The target is protein-N(pi)-phosphohistidine--D-fructose phosphotransferase from Enterobacterales, possibly a single domain of that protein.

Target sequence: MDFNIVAVTACVSGVAHTYMAAERLEKVGHHEKWHLKVETQGALGVENRITAEDIARAEVVLLVTDIEIDDPHRFRGLRTIKTSIKSFLLQPQQIVEAVKSIMKKPVVYVELP

Starting minibinder sequence: SPHQDFVESQISFGRRQLRKLKNQKKKREFTAEFNALIKKYEQNLDNEAALDQIIDQFADLLDRAMLQLHKEQ

Co-folded model of the target and the binder:
Amino acid sequence: MDFNIVAVTACVSGVAHTYMAAERLEKVGHHEKWHLKVETQGALGVENRITAEDIARAEVVLLVTDIEIDDPHRFRGLRTIKTSIKSFLLQPQQIVEAVKSIMKKPVVYVELP
Amino acid sequence: SPHQDFVESQISFGRRQLRKLKNQKKKREFTAEFNALIKKYEQNLDNEAALDQIIDQFADLLDRAMLQLHKEQ
Repeated sequence: MDFNIVAVTACVSGVAHTYMAAERLEKVGHHEKWHLKVETQGALGVENRITAEDIARAEVVLLVTDIEIDDPHRFRGLRTIKTSIKSFLLQPQQIVEAVKSIMKKPVVYVELP
Repeated sequence: SPHQDFVESQISFGRRQLRKLKNQKKKREFTAEFNALIKKYEQNLDNEAALDQIIDQFADLLDRAMLQLHKEQ
């Protein structure tokens, strides 16, 4: 399925796991044929910041985070899936299944285990 | 297994990051720690609790190596 998705990664240290999660999201999105943009929030600042135009096109936001992200209110009104970085890197297929499920629903927030 | 896949990702990512280091003393030190963790991983492939600890150890090592990389820019 050809979904428009934005994602944010952020972790406690803000370094290795943030970038690893972003890389894995890009690989997953490529395999699933998503139109994906991944913002990272780490020790080196915010990279690839999701813009208002990106949000206008997006159908789902993926919050793959261990901490509160910068400017979270910009995603109001989007289907939202939240998971920790560790859970995502351990079982990346869970987020793929969650995307498929949430697309069958109206706007909703889902937090993965 | 999920834990093995996680560690394999840390190893692949870590090799790419360590290759970029310019400070040869730091590079040797980080690489020695990295290789010791790979050996520990290989000795504990089916031990999920041990792999969970190894994941944390790789995370700490890679954070330190990436901060060193940032300083070199």

All structures and binding outcomes described here are computational predictions, not measurements.

## Trial 1: Phe6→Thr/Asp52→Tyr

Our calculations indicate that the binder mutations Phe6→Thr/Asp52→Tyr strongly disfavor complex formation. In the starting design, which serves as the first baseline, Phe6 of helix 1 rests against the target's Lys86, Leu89 and Leu90, while Asp52 of helix 3 forms a salt bridge with the same lysine. The mutant cannot be placed reliably on the target. Losing both hydrophobic bulk and a charge pair is a plausible cause, although their shares cannot be separated.

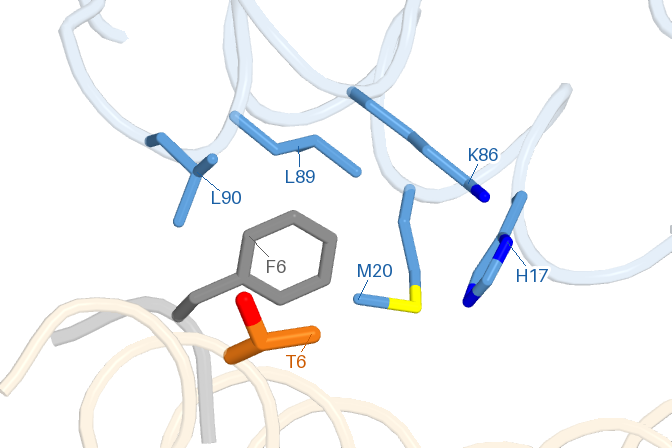
Phe6→Thr near target His17, Met20, Lys86, Leu89 and Leu90, with the old side chain in gray, the new one in orange and target residues in blue. Each close-up shows one of several predicted models, with close polar atoms joined by dashes; the description keeps to bonds found in a majority of the models.

## Trial 2: Phe6→Tyr

For Phe6→Tyr, predicted binding is essentially unchanged relative to the baseline. Tyrosine preserves the ring and its contacts with target Lys86, Leu89 and Leu90, and adds a hydrogen bond to target His17. That bond may only repay the cost of taking the hydroxyl out of water. Phe6 is retained.

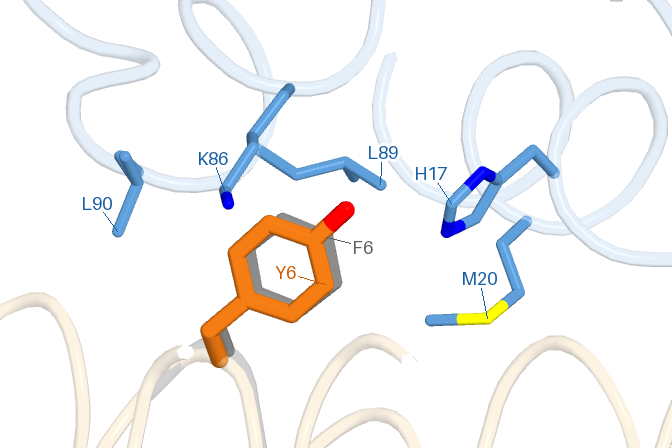
Phe6→Tyr with target His17, Met20, Lys86, Leu89 and Leu90.

## Trial 3: Arg16→Met

Here Arg16→Met lowers predicted binding. The binder's Arg16, on helix 1, forms a salt bridge with target Glu23, whereas methionine makes no lasting contact with the target. Methionine is also long and flexible but has no charge to offer the carboxylate, so the lost ion pair is the likely explanation. The arginine stays.

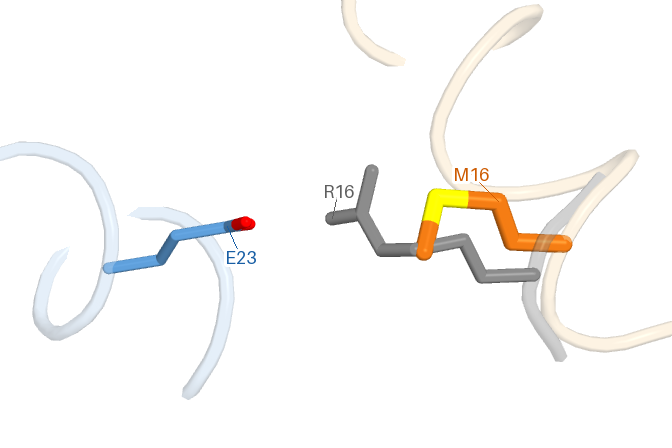
Arg16→Met beside target Glu23.

## Trial 4: Phe6→Gly/Phe13→Glu

The calculations indicate that Phe6→Gly/Phe13→Glu strongly disfavors complex formation. Binder Phe13 lies across Ala16, Tyr19, Met20 and Glu23 of a target helix, and Phe6 covers the patch around target Leu89 and Leu90. With both rings gone, no dependable binding arrangement emerges. Glycine removes a side chain and tends to destabilize helices, while glutamate would bring charge to a largely nonpolar surface beside the acidic Glu23. Either could be responsible, and neither is kept.

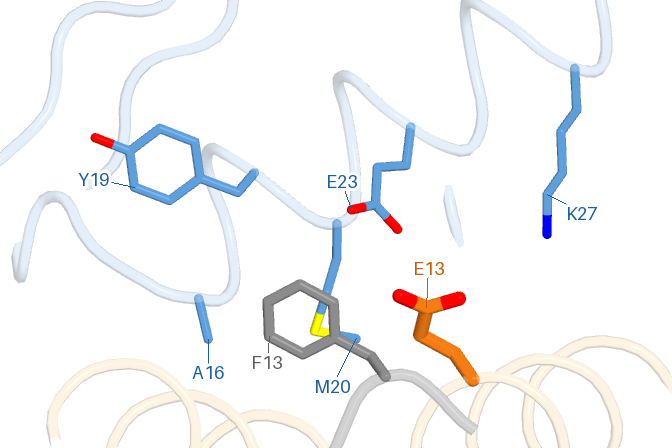
Phe13→Glu with target Ala16, Tyr19, Met20, Glu23 and Lys27.

## Trial 5: Pro2→Trp

With Pro2→Trp, predicted binding is weakened relative to the baseline. Both residues touch target Leu90 from the beginning of helix 1, so the much larger indole gains no new partner. The contacts do not explain the decline, and proline remains.

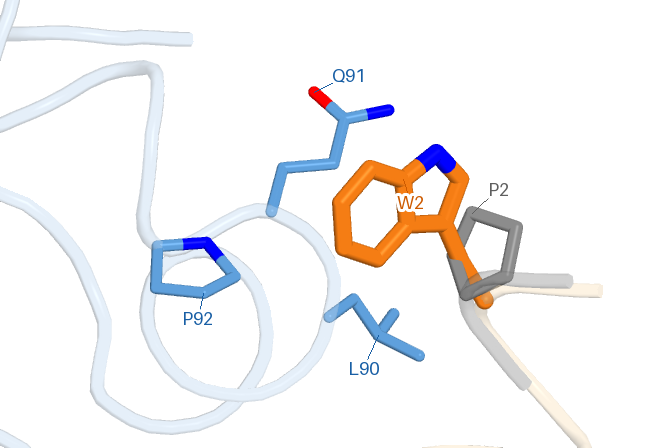
Pro2→Trp near target Leu90, Gln91 and Pro92.

## Trial 6: His3→Tyr

Here His3→Tyr raises predicted binding. This helix 1 position contacts target Leu90 both before and after the mutation. Since the partner is the same, the gain may lie in the quality of the contact, with tyrosine's larger, more hydrophobic ring covering a leucine better than imidazole does. The Tyr3 design becomes the baseline.

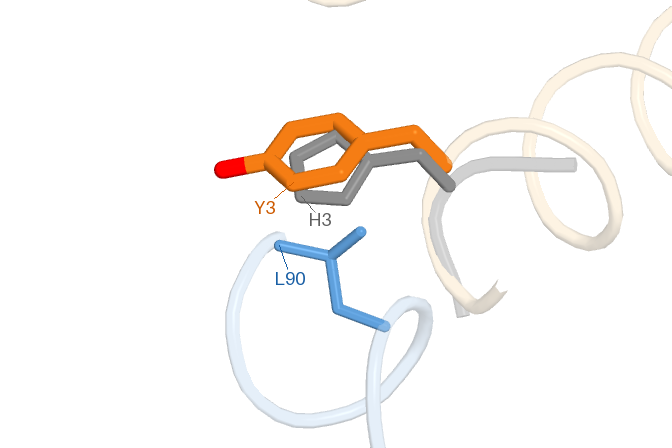
His3→Tyr beside target Leu90.

## Trial 7: Phe6→Leu/Leu61→Ser

Our calculations indicate that Phe6→Leu/Leu61→Ser favors complex formation. In the current baseline, Phe6 reaches target His17, Lys86, Leu89 and Leu90, whereas Leu6 touches only the leucines. Position 61, on helix 3, has no persistent target contact as either residue, but its neighbor Leu62 now meets target Ala16. A smaller side chain at 6 may let the binder settle differently, or the serine may adjust helix 3, so the gain belongs to the pair. Both mutations enter the baseline.

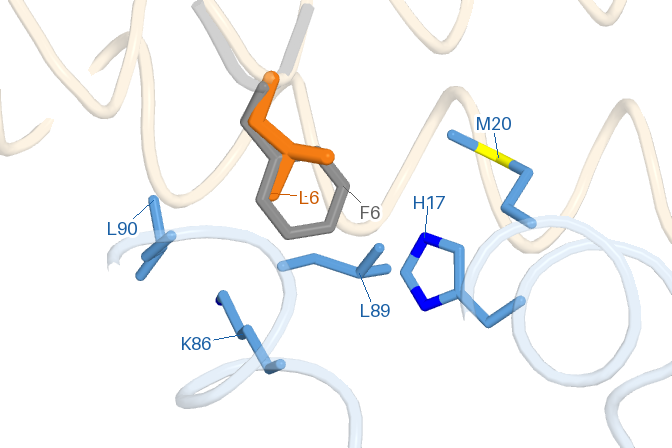
Phe6→Leu with target His17, Met20, Lys86, Leu89 and Leu90.

## Trial 8: Leu62→Met

For Leu62→Met, predicted binding is about the same as that of the baseline. Methionine takes over leucine's contact with target Ala16. The two side chains are nonpolar and similar in volume, which probably makes them interchangeable against alanine's small methyl group. Leu62 is kept.

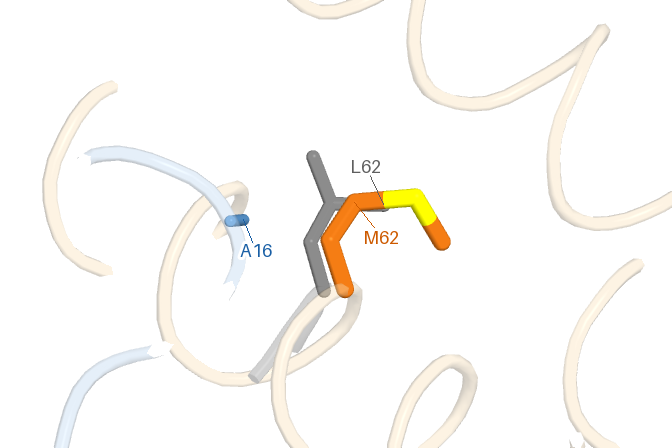
Leu62→Met beside target Ala16.

## Trial 9: Tyr3→Arg/Phe13→Leu

Here Tyr3→Arg/Phe13→Leu sharply lowers predicted binding. Arg3 only grazes target Leu90, against which the tyrosine was well seated. Leu13 still reaches target Ala16 and Met20 but not Tyr19 or Glu23, and binder Met66 also loses its contact with Tyr19. Nonpolar coverage thus shrinks at separate points along helix 1, which probably accounts for the decline, though this trial cannot apportion it. The baseline keeps both aromatic residues.

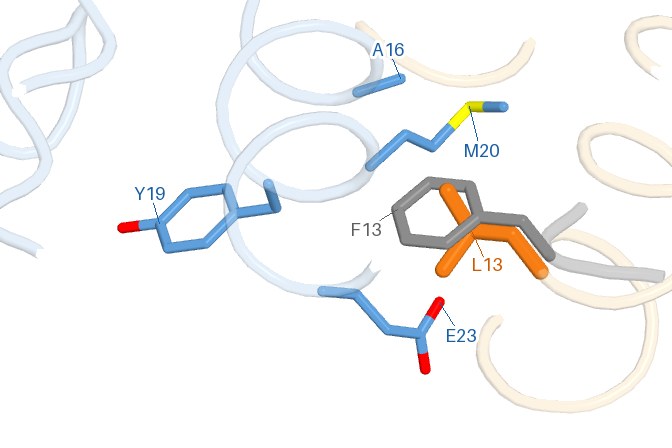
Phe13→Leu with target Ala16, Tyr19, Met20 and Glu23.

## Trial 10: Pro2→Tyr

The calculations indicate that Pro2→Tyr is neutral toward complex formation. Tyrosine maintains the contact with target Leu90 and extends to target Gln91, to which it forms a hydrogen bond. Polar contacts at the edge of an interface compete with water and may be worth little. Taken with the tryptophan result, this suggests that added bulk offers no advantage at position 2, and proline stays.

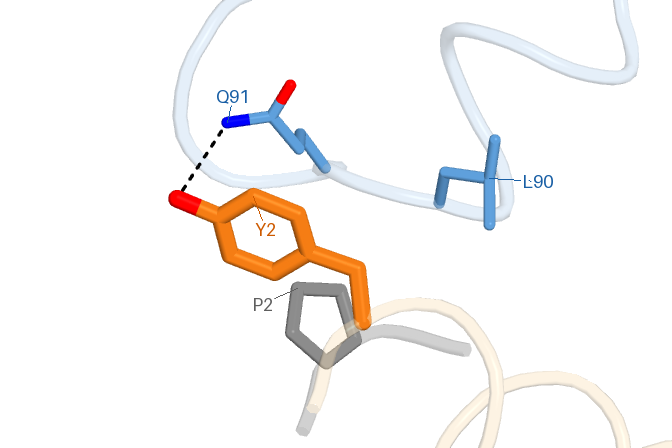
Pro2→Tyr near target Leu90 and Gln91.

## Trial 11: Asp56→Asn

With Asp56→Asn, predicted binding is effectively unchanged relative to the baseline. Asp56, on helix 3, forms a salt bridge with target Lys86, and asparagine replaces it with a hydrogen bond to the same residue. The charge here appears dispensable, perhaps because binder Asp52 also pairs with that lysine. The mutation is not adopted.

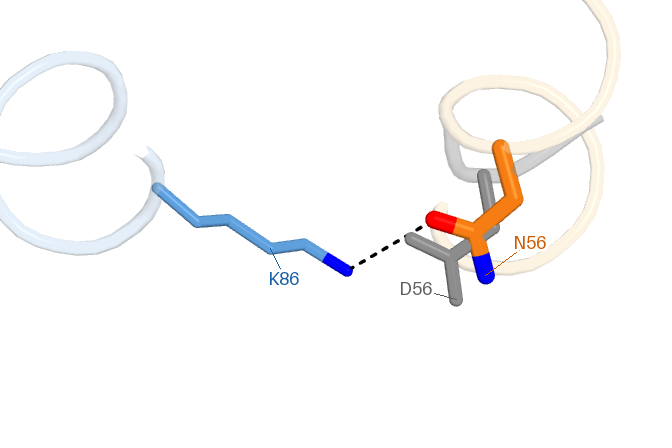
Asp56→Asn beside target Lys86.

## Trial 12: Ile55→Glu

Here Ile55→Glu keeps predicted binding steady. From helix 3, isoleucine only brushes target His17, Lys86 and Leu90, while glutamate forms a hydrogen bond to His17 and a salt bridge with Lys86. Binder Asp63 also gains a hydrogen bond to target Ser13. However, binder Gln10 loses its bond to His17, and binder Phe13 and Leu62 both lose contact with target Ala16. The gains and losses seem to cancel, and Ile55 remains.

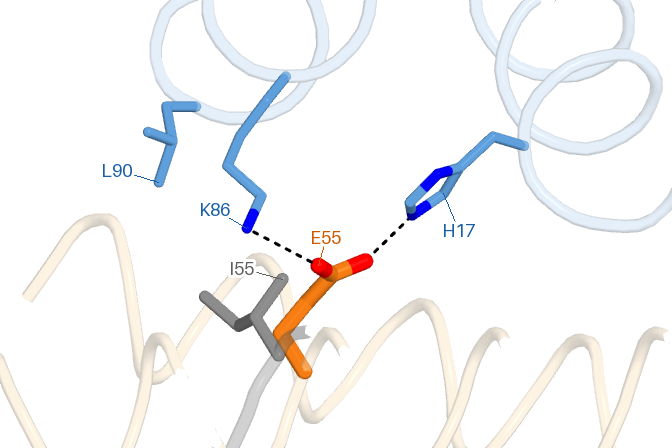
Ile55→Glu with target His17, Lys86 and Leu90.

## Trial 13: Asp52→Leu

Our calculations indicate that Asp52→Leu disfavors complex formation. The salt bridge with target Lys86 disappears, and leucine finds no stable contact in its place. Whereas Asn56 preserved a polar link to the lysine, Leu52 can make none, so the comparison does not show whether position 52 needs the charge itself or simply a polar group. Asp52 is retained.

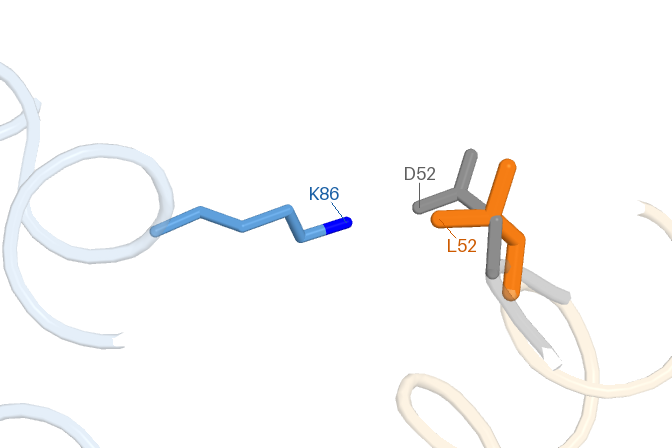
Asp52→Leu beside target Lys86.

## Trial 14: Gln10→Glu

For Gln10→Glu, predicted binding is improved relative to the baseline. Both residues, on helix 1, form a hydrogen bond with target His17 and lie against target Met20. As the shape and partners are nearly identical, charge is the likely difference. A carboxylate is a stronger hydrogen-bond acceptor than an amide, and would be especially well matched if the histidine were partly protonated. Glu10 joins the baseline.

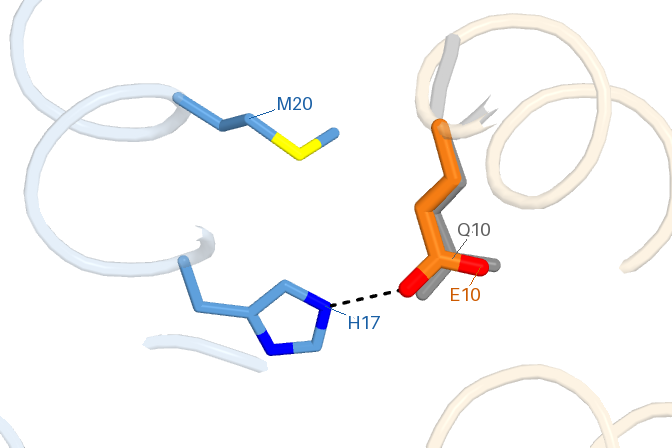
Gln10→Glu with target His17 and Met20.

## Trial 15: Glu10→Lys

Here Glu10→Lys greatly lowers predicted binding. Lysine still forms a hydrogen bond to target His17 and touches Met20, but the surrounding interface shifts. Binder Pro2, Phe13 and Leu62 lose their contacts with target Leu90, Tyr19 and Ala16, respectively, while binder Asp63 gains a hydrogen bond to target Ser13. The results for glutamate, glutamine and lysine together suggest that this site prefers negative charge, accepts a neutral amide and resists positive charge, although lysine's length may also matter. Glu10 stays.

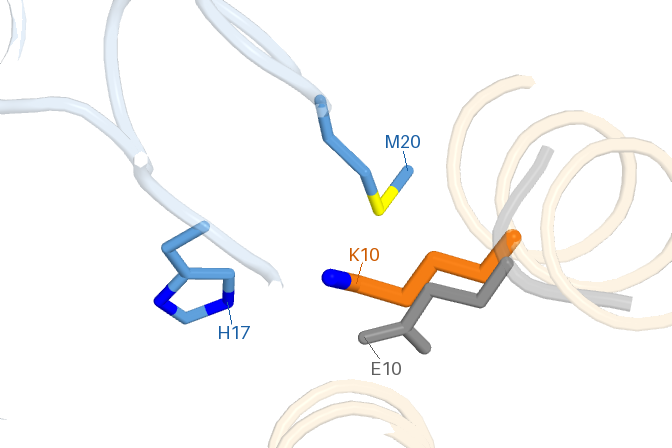
Glu10→Lys with target His17 and Met20.

## Trial 16: Leu62→Phe

The calculations indicate that Leu62→Phe strongly disfavors complex formation. Despite its size, phenylalanine makes only marginal contact with target Ala16. Binder Asp63 loses its contact with target Gly14 and its hydrogen bond to the backbone of Val15, gaining a bond to Ser13, and binder Phe13 parts from target Glu23. Since flexible methionine is tolerated, the rigid ring probably fits poorly and displaces helix 3 from this target loop. Leucine is retained.

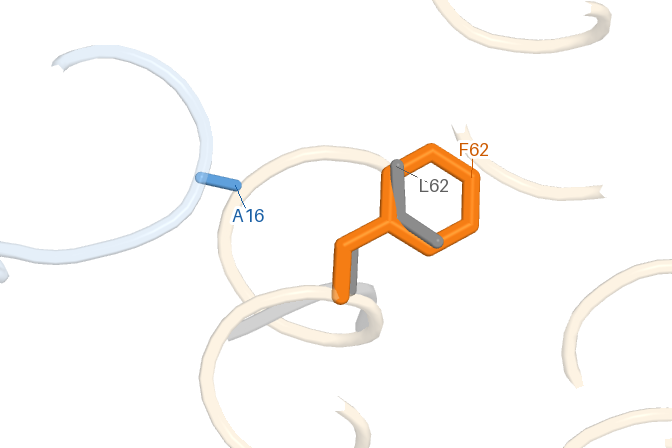
Leu62→Phe beside target Ala16.

## Trial 17: Phe13→Leu/Leu67→Ile

With Phe13→Leu/Leu67→Ile, predicted binding is weakened relative to the baseline. Leu13 touches target Ala16, Tyr19 and Met20 but falls short of Glu23. On helix 3, Leu67 only skims target Val15, Ala43 and Leu44, whereas Ile67 sits against Val15. Both designs carrying Leu13 lose the Glu23 contact and fare worse, which suggests that the ring's reach matters, but each includes a second mutation. Neither change is carried forward.

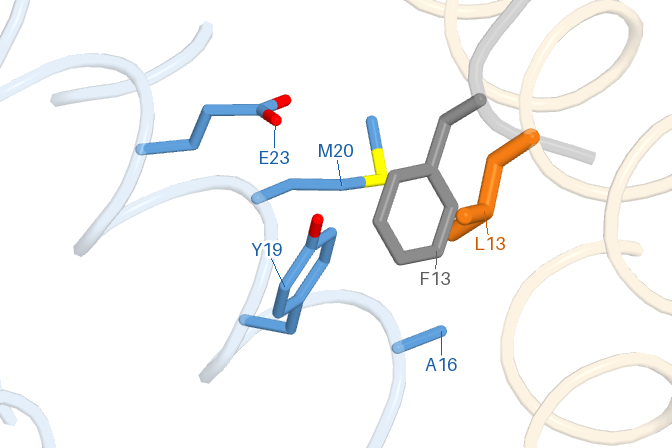
Phe13→Leu with target Ala16, Tyr19, Met20 and Glu23.

## The best design and the target's preferences

The best design is the baseline established in trial 14, which carries His3→Tyr/Phe6→Leu/Gln10→Glu/Leu61→Ser. It is predicted to bind far better than the starting design, and its interface is modelled with confidence.

Final sequence: SPYQDLVESEISFGRRQLRKLKNQKKKREFTAEFNALIKKYEQNLDNEAALDQIIDQFADSLDRAMLQLHKEQ

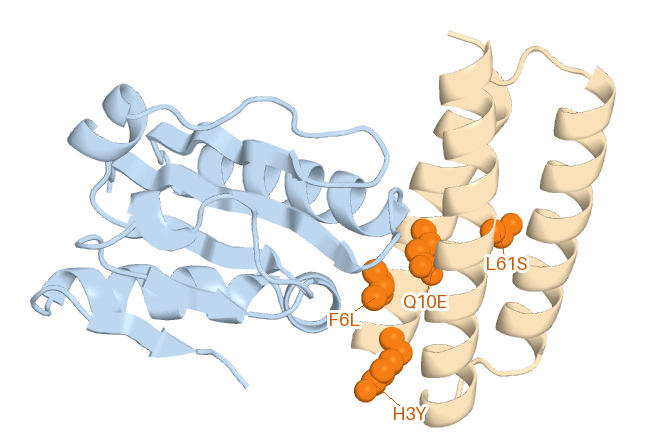
The whole final complex, with the target in pale blue, the binder in pale orange and the side chains that differ from the start as orange spheres.

Along binder helix 1, the predictions favor nonpolar coverage supported by well-placed charges. Pro2, Tyr3 and Leu6 gather around target Leu90, with Leu6 also reaching Leu89. Tyrosine is preferred to histidine at position 3, and position 6 accepts an aromatic ring or, alongside Ser61, leucine. Phe13 spans target Ala16, Tyr19, Met20 and Glu23, and every design that replaces it fares worse, though it is never mutated alone. Position 10 favors glutamate facing target His17, and position 16 favors a positive charge facing target Glu23.

On helix 3, the predictions favor keeping Asp52 paired with target Lys86, while a neutral amide suffices at 56. Position 62 suits a medium-sized nonpolar residue, leucine or methionine, against target Ala16. Other binder contacts go untested by mutation: Ser9 bonds to target Arg24, Asp63 bonds to the backbone of target Val15 and Ala16, Ala59 meets target His17, Met66 covers target Val15, Ala16 and Tyr19, and His70 touches target Leu44.

The models argue against lysine at position 10, phenylalanine at 62, tryptophan at 2, and nonpolar replacements for the salt-bridging residues at 16 and 52. They also disfavor the double mutants that put threonine or glycine at 6, or arginine at 3. Extra hydrogen bonds from positions 2, 6 and 55 bring no predicted gain, so the calculations favor matching size and charge to each site over simply adding contacts.